# A nanobody against the SUF system NifU family Fe-S cluster assembly protein, mutant by mutant

The target is the SUF system NifU family Fe-S cluster assembly protein from Candidatus Aenigmatarchaeota archaeon.

Target sequence: MSLEIYHETILAHYNNPGNSGVISDADVISKDNNPVCGDVVEIQVKFNGERIDEIKFQGQGCAISLASVDILIDAIKGKTVDQIKNFRQEDFLKLLGIEISPLRLKCALLGLKVLKTGVYSYLDNNTEST

Starting nanobody, the first reference, numbered sequentially along the chain: QVQLVESGGGLVQPGGSLRLSCAASRSLSEDDTMGWYRQAPGKERESVASHTSYGYTAYADSVKGRFTISRDNAKNTVYLQMNSLKPEDTAVYYCTTWDWFTDEESWGQGTQVTVSS

Predicted starting complex, target first:
Amino acid sequence: MSLEIYHETILAHYNNPGNSGVISDADVISKDNNPVCGDVVEIQVKFNGERIDEIKFQGQGCAISLASVDILIDAIKGKTVDQIKNFRQEDFLKLLGIEISPLRLKCALLGLKVLKTGVYSYLDNNTEST
Amino acid sequence: QVQLVESGGGLVQPGGSLRLSCAASRSLSEDDTMGWYRQAPGKERESVASHTSYGYTAYADSVKGRFTISRDNAKNTVYLQMNSLKPEDTAVYYCTTWDWFTDEESWGQGTQVTVSS
């Protein structure tokens, strides 16, 4: 088994995700997949002004992809839209703190892509509002 | 569209060393990951090593400790140092780029590595 499977933090977030769920009146629903691994991630966000009010995810896939989404949400709860836009892949990979094989890089970054896509979609819709 | 040009392949004896190079036709963004895949005859293509623009590296278990990926951002070039080569390392090696956000990939044409007496 690879080192990424043995990490206790990954297993804890995979087995007991704190941020799994749905938001009945979400402002944004962003979904994507990783066809190589079969991962599917959906993130739902409710905003209060420029700040995350509520955020939840659902999905299926490998332990890396699902645990990384839960860890990501923990890291960005209560952040502003600008802070999320400026959150880099390097910072997130360091936050995960595990060795990730080349094949698993797509798994590890799927949640960050879904989140940023959703945030950009929210900004585009609101910049069109007067 | 980036073009990738591999070099450094060839014939080498078991236990020997070889260094592959891959040059990109233009500057790569900070979102690009460079890496190497290989494909042996009759086998599926496998990822060998990856190097992000910020220095994060990843290796397949089959090459860990023997292969080293490095990157020269000023030259838009990635290298694969292959030590302690085995006959099972015989394959066509492909240089790749991957933009993690757009999921855009580019592939070189490949360079043959043959490990044989």
């Amino acid at each position: 088994m690879s080192l990424e499977i043995y990490h206790e933090t990954i297993l804890a977030h995979y087995n007991n995700p704190g941020n799994s769920g749905v938001i009945s009146d979400a402002d944004v629903i962003s979904k994507d997949n990783n066809p190589v691994c079969g991962d599917v991630v959906e993130i739902q966000v409710k905003f209060n002004g420029e700040r995350i009010d509520e955020i939840k995810f659902q999905g299926q896939g490998c332990a890396i992809s699902l645990a990384s989404v839960d860890i990501l949400i923990d890291a960005i709860k209560g952040k502003t839209v600008d802070q999320i836009k400026n959150f880099r892949q390097e910072d997130f990979l360091k936050l995960l703190g595990i060795e990730i094989s080349p094949l698993r890089l797509k798994c590890a970054l799927l949640g960050l892509k879904v989140l940023k896509t959703g945030v950009y979609s929210y900004l585009d819709n609101n910049t069109e509002s007067t | 569209q980036v073009q990738l040009v591999e070099s450094g392949g060839g014939l080498v004896q078991p236990g020997g060393s070889l260094r592959l190079s891959c040059a990109a036709s233009r500057s790569l963004s900070e979102d690009d990951t460079m890496g190497w895949y290989r494909q042996a005859p009759g086998k599926e293509r496998e990822s060998v090593a990856s190097h992000t623009s910020y220095g994060y590296t990843a290796y397949a278990d089959s090459v860990k400790g023997r292969f080293t990926i490095s990157r020269d951002n000023a030259k838009n070039t990635v290298y694969l140092q292959m030590n302690s080569l085995k006959p099972e390392d015989t394959a066509v090696y492909y240089c790749t780029t991957w933009d993690w956000f757009t999921d855009e990939e580019s592939w070189g044409q490949g360079t043959q590595v043959t490990v044989s007496s």

Every structure and every change in binding described here is computed; nothing was measured in the lab.

## 1. Y56N

This mutant replaces a CDR2 tyrosine with asparagine. In the reference, Y56 lies against L93 and L105 of the target, two greasy leucines.

Predicted binding is strongly reduced, and the reference stays as it was. The model no longer settles on a reliable placement for the nanobody, so no new contacts can be read for N56. A likely reason is that asparagine, small and polar, offers the leucines far less nonpolar surface than tyrosine's ring.

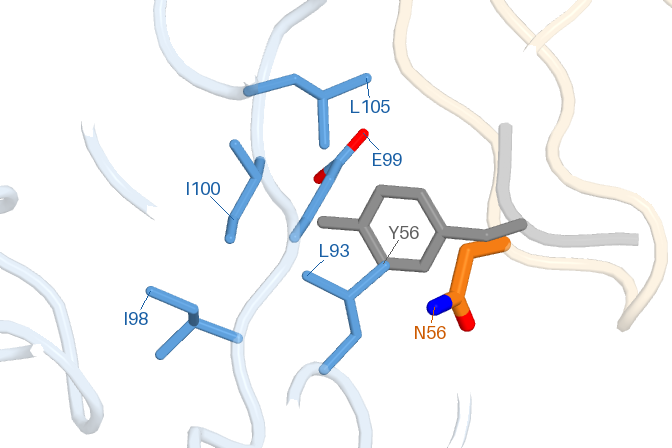
Close-up of Y56N, with the old side chain in gray, the new one in orange and target residues L93, I98, E99, I100 and L105 in blue. These views use one predicted model apiece and draw its polar contacts as dashes; the text counts only contacts that most of the models share.

## 2. F101D

Here a CDR3 phenylalanine becomes aspartate. F101 rests on the target's K113 and Y120 in the reference, its ring covering the long lysine chain and meeting another aromatic.

The substitution leaves predicted binding much reduced, so the reference is kept. D101 has no dependable modelled position at the interface. Aspartate could in principle attract K113, but it brings no ring and little nonpolar surface, and that loss probably matters more.

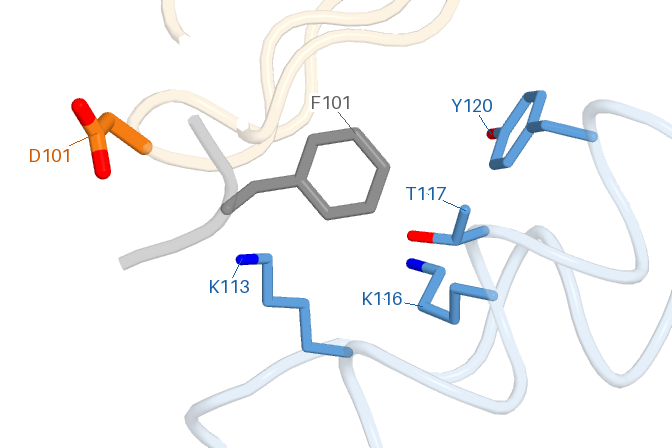
Close-up of F101D, with target residues K113, K116, T117 and Y120.

## 3. D103R

D103, also in CDR3, forms a salt bridge with the target's K106. This mutant puts arginine there, reversing the charge.

Predicted binding is reduced by a wide margin, and the reference does not change. No trustworthy pose comes out for the arginine version. The simplest inference is electrostatic: a positive side chain cannot pair with K106 and should be repelled by it.

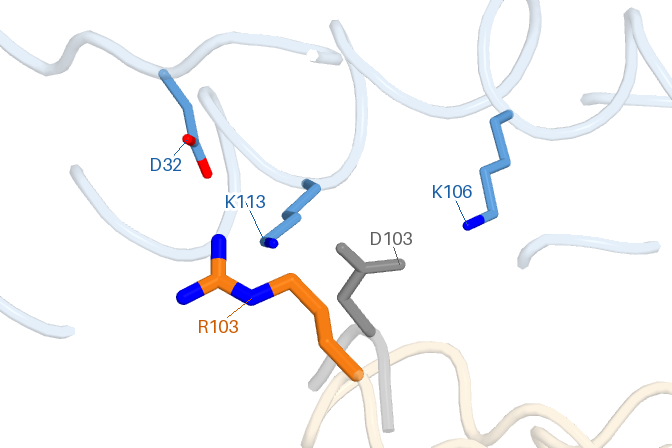
Close-up of D103R laid onto the earlier design's pose, with target residues D32, K106 and K113.

## 4. D103S

The same aspartate is now replaced by serine, which is small, polar and uncharged. The contact at stake is again the salt bridge to K106 of the target.

This mutant also shows a large reduction in predicted binding, and the reference carries on unchanged. The complex is not modelled with confidence, so S103 has no contacts to report. Serine does not repel lysine as arginine would, which suggests that losing the negative charge is costly in itself.

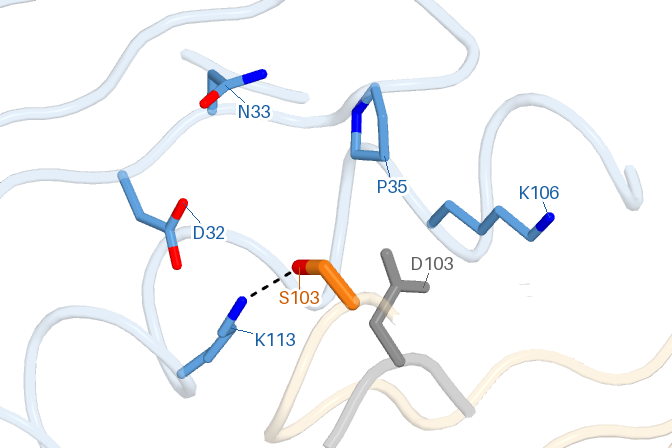
Close-up of D103S, with target residues D32, N33, P35, K106 and K113.

## 5. Y54I

In CDR2, Y54 sits against the target's E90. The substitution is isoleucine, which keeps a nonpolar side chain but gives up both the aromatic ring and the hydroxyl.

Predicted binding drops heavily, and the reference remains in place. The model gives no firm position for I54. Since E90 is charged, a purely aliphatic neighbor is probably a poor match for it, whereas tyrosine combines a broad surface with some polarity.

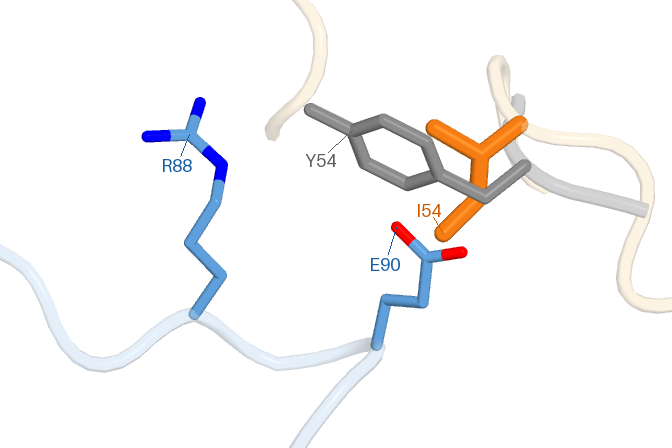
Close-up of Y54I, with target residues R88 and E90.

## 6. E30N

E30 is in CDR1, and it is its backbone, not its side chain, that hydrogen-bonds to the target's Q89. The mutant carries asparagine, shorter and uncharged.

Predicted binding is reduced, though less severely than in the mutants above, and the reference stays. N30 ends up with only a marginal contact to Q89, and the hydrogen bond is gone. Asparagine has the same backbone to offer, so the loss must be indirect; the contacts do not show how it comes about.

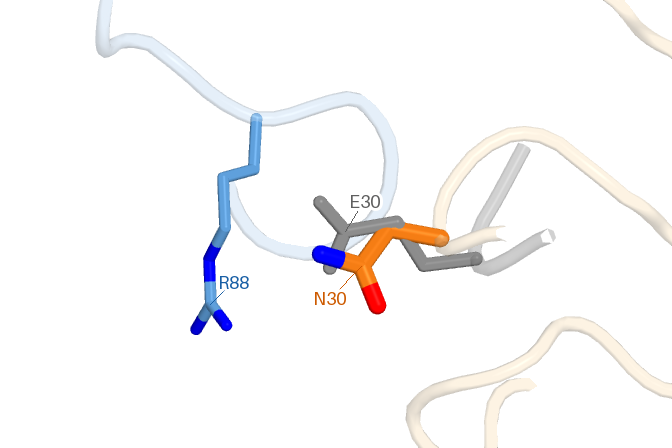
Close-up of E30N, with target residue R88.

## 7. Y56H

Back at position 56, where the reference tyrosine covers the target's L93 and L105, this mutant tries histidine. It is aromatic too, but smaller and more polar.

The outcome is a large reduction in predicted binding, with no change of reference. Again the complex lacks a credible pose. Together with Y56N, this suggests that a ring alone is not enough here: the leucines seem to need tyrosine's larger, less polar surface.

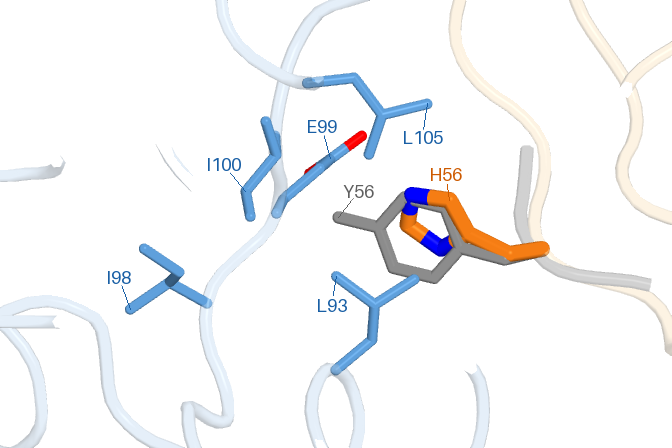
Close-up of Y56H, with target residues L93, I98, E99, I100 and L105.

## 8. S50R

S50, at the start of CDR2, makes only slight contact with P102 and L105 of the target. The substitution is arginine, far larger and positively charged.

Predicted binding is greatly reduced, and the reference is retained. The placement of R50 is too uncertain to interpret. A long charged side chain facing a proline and a leucine likely has neither the room nor the partner it needs.

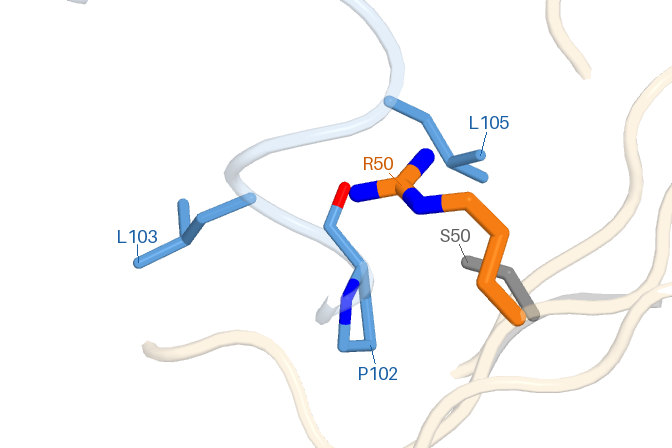
Close-up of S50R laid onto the earlier design's pose, with target residues P102, L103 and L105.

## 9. F101V

Position 101 comes up again, with the reference phenylalanine resting on the target's K113 and Y120. Valine is nonpolar like phenylalanine, but much smaller and without a ring.

Predicted binding falls sharply, and F101 stays in the reference. No reliable contacts emerge for V101. Set beside F101D, this hints that being nonpolar does not suffice, and that the size and aromaticity of phenylalanine are what K113 and Y120 favor.

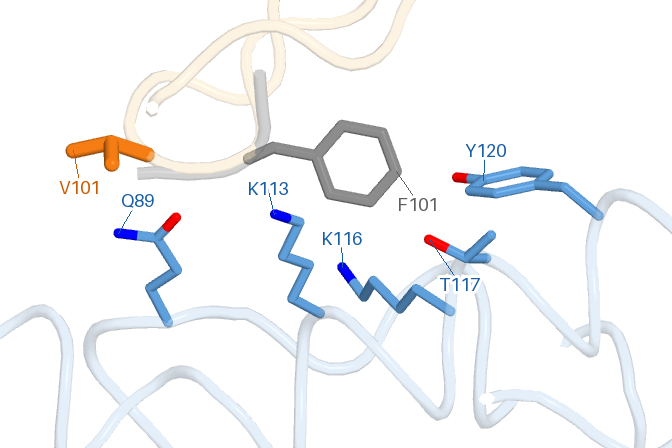
Close-up of F101V, with target residues Q89, K113, K116, T117 and Y120.

## 10. A58F

A58, at the end of CDR2, lies against S101 and P102 of the target. The mutant exchanges this very small residue for bulky phenylalanine.

Predicted binding is much reduced, so the reference keeps its alanine. The modelled complex loses its definition. Crowding is the probable cause, since the alanine is already in contact and a full ring would need space that may not exist.

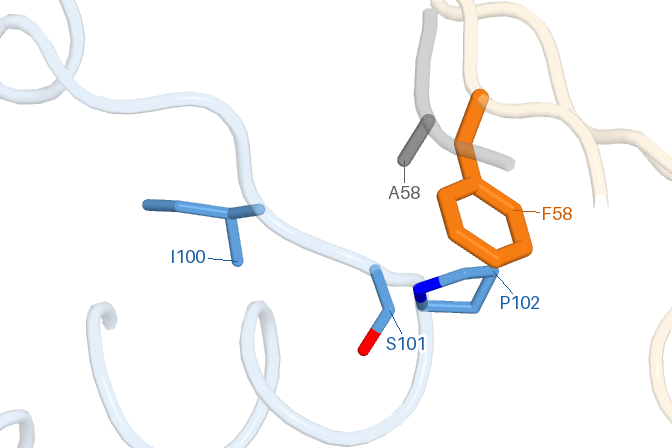
Close-up of A58F, with target residues I100, S101 and P102.

## 11. D99N

D99 is in CDR3 but has no steady contact with the target. Asparagine is nearly the same size and removes the negative charge.

Predicted binding is improved, and D99N becomes part of the new reference. N99 has no steady target contact either, so the contacts do not explain the gain. Any benefit would have to be indirect.

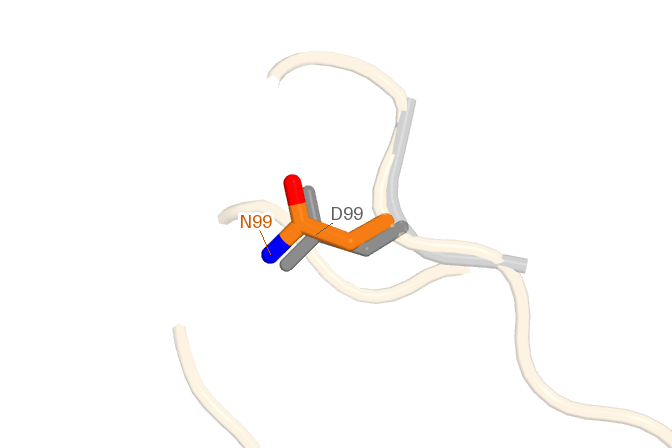
Close-up of D99N, where no target residue is close enough to be drawn.

## 12. W100L

Working from the D99N reference, this mutant changes the CDR3 residue W100, which covers the target's Q89, L109, L112, K113 and K116. Leucine is smaller and has no ring.

Predicted binding is improved again, and the reference now carries D99N and W100L. L100 keeps Q89, L109 and K113 but gives up L112 and K116. Nearby, the binder's D103 switches its salt bridge from K106 to K113, while W98 loses L105 and F101 loses Y120. With fewer contacts overall, the gain is not obvious; one possibility is that a slimmer nonpolar residue lets the loop settle better.

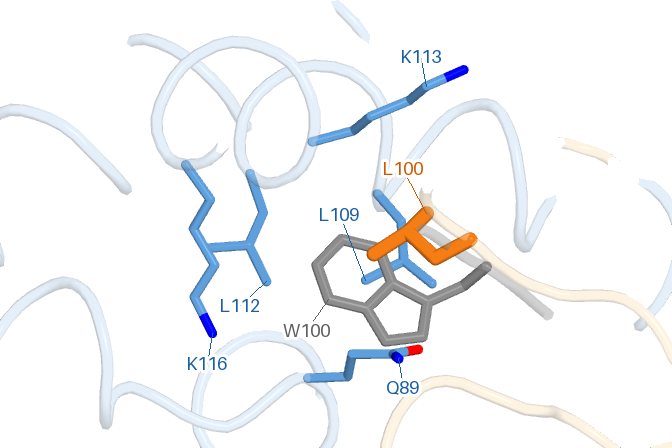
Close-up of W100L, with target residues Q89, L109, L112, K113 and K116.

## 13. T33I

T33, in CDR1, only grazes the target's Q89 and L105. The substitution is isoleucine, larger and fully nonpolar.

Predicted binding is reduced, and the reference keeps T33. I33 makes equally slight contact, now with Q89 and L109. The binder's D31 gains a backbone hydrogen bond to Q89, but T52 loses its hydrogen bond and packing with E90, and S53 loses its backbone hydrogen bond to the same residue. The lost hold on E90 plausibly outweighs the gain.

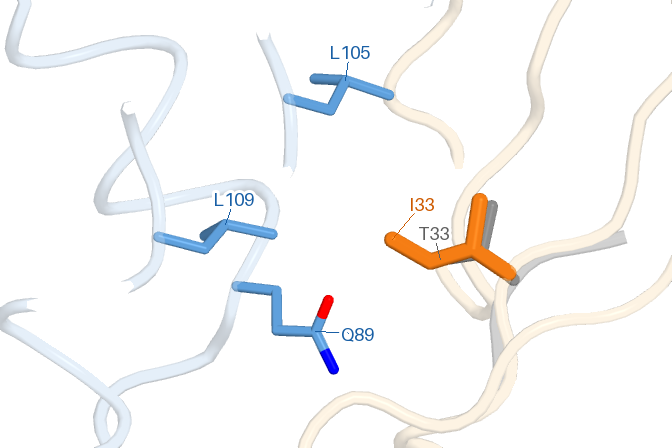
Close-up of T33I, with target residues Q89, L105 and L109.

## 14. S53R

S53 is in CDR2 and reaches the target's E90 through a backbone hydrogen bond. Arginine adds a long, positively charged side chain beside that acid.

Predicted binding is essentially unchanged, and the reference is not replaced. R53 makes the same backbone hydrogen bond, with no salt bridge to E90 in the model. That fits the flat result: the new charge appears to go unused.

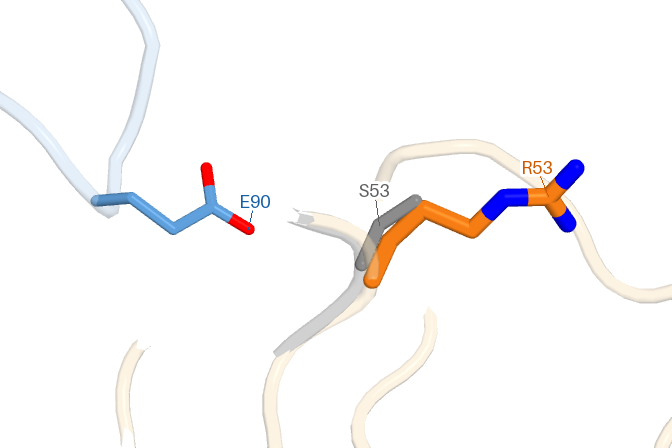
Close-up of S53R, with target residue E90.

## 15. S53Y

The same serine, with the same backbone hydrogen bond to E90, is now replaced by tyrosine, which is large and aromatic.

Predicted binding is improved, and the reference takes on S53Y alongside D99N and W100L. Y53 keeps the backbone hydrogen bond and shows no new contact of its own. The one listed gain is elsewhere, where the binder's F101 packs against Y120 once more. How position 53 would bring that about is not clear from the contacts.

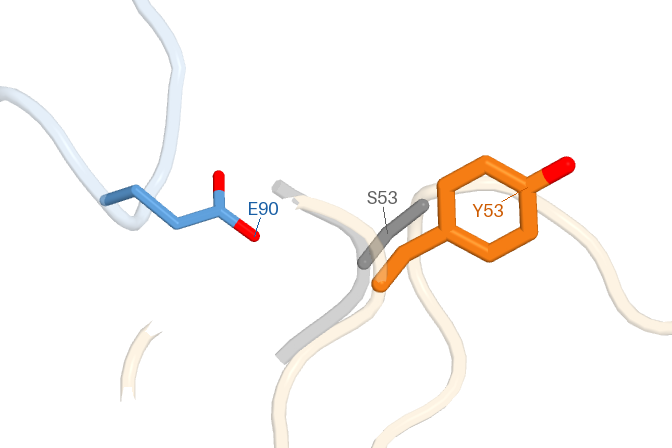
Close-up of S53Y, with target residue E90.

## 16. L100K

The leucine introduced at position 100 touches the target's Q89, L109 and K113. This mutant replaces it with lysine, long and positively charged.

Predicted binding is strongly reduced, and the reference keeps L100. The model finds no dependable arrangement for K100. Repulsion from K113 and a poor match with L109 are the likely problems.

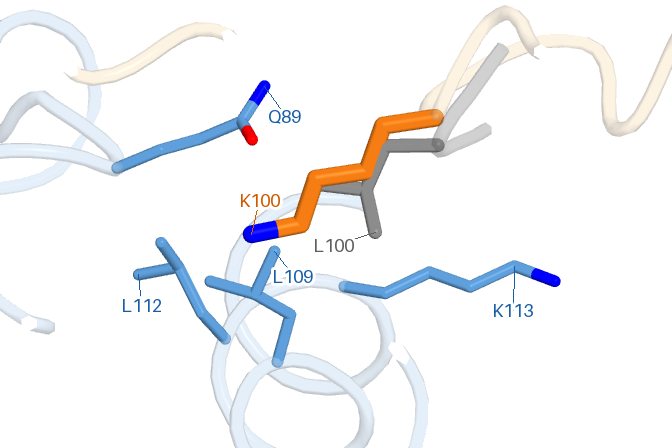
Close-up of L100K laid onto the earlier design's pose, with target residues Q89, L109, L112 and K113.

## The final design

The best design carries S53Y, D99N and W100L, and its predicted binding is greatly improved over the starting nanobody.

Final nanobody sequence: QVQLVESGGGLVQPGGSLRLSCAASRSLSEDDTMGWYRQAPGKERESVASHTYYGYTAYADSVKGRFTISRDNAKNTVYLQMNSLKPEDTAVYYCTTWNLFTDEESWGQGTQVTVSS

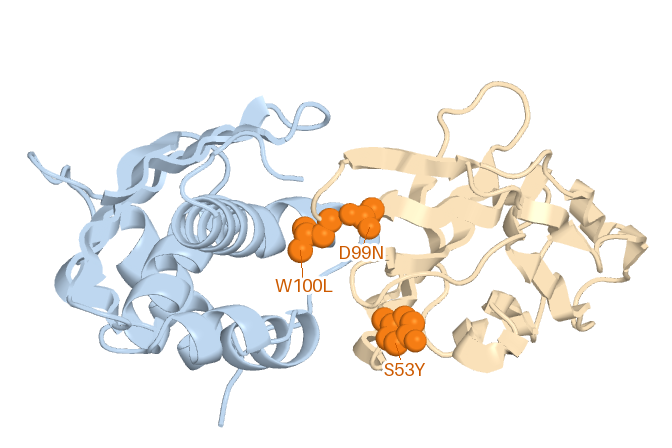
The whole final complex, with the target in pale blue, the binder in pale orange and the side chains that differ from the start as orange spheres.

## What this target wants from a binder

The predictions favor a CDR2 rich in tyrosine. Y56 should stay a tyrosine over L93 and L105, since asparagine and histidine both fail there in the model. Y54 suits the area around R88 and E90 better than isoleucine does. At 53, tyrosine is favored and arginine brings nothing, although the backbone contact with E90 is the same in each case. Positions 50 and 58 look best small, judging from one bulky substitution at each.

In CDR3, the target's lysines call for an acid at 103, which pairs with K106 or K113; neither arginine nor serine substitutes for it. Position 101 favors phenylalanine against K113 and Y120, over both a charged residue and a small nonpolar one. Position 100 wants a nonpolar side chain, with leucine predicted better than tryptophan and lysine much worse. Asparagine is favored at 99, for reasons the contacts leave open.

In CDR1, E30 and T33 are best left alone, though only one alternative was modelled at each. K64 and E105 form salt bridges with the target's E99 and K106 in the final model, but neither was varied, so their importance is unknown.

Above all, the predictions advise against placing positive charge near K106 and K113, shrinking the aromatics at 56 and 101, or adding bulk where CDR2 already sits close to the target.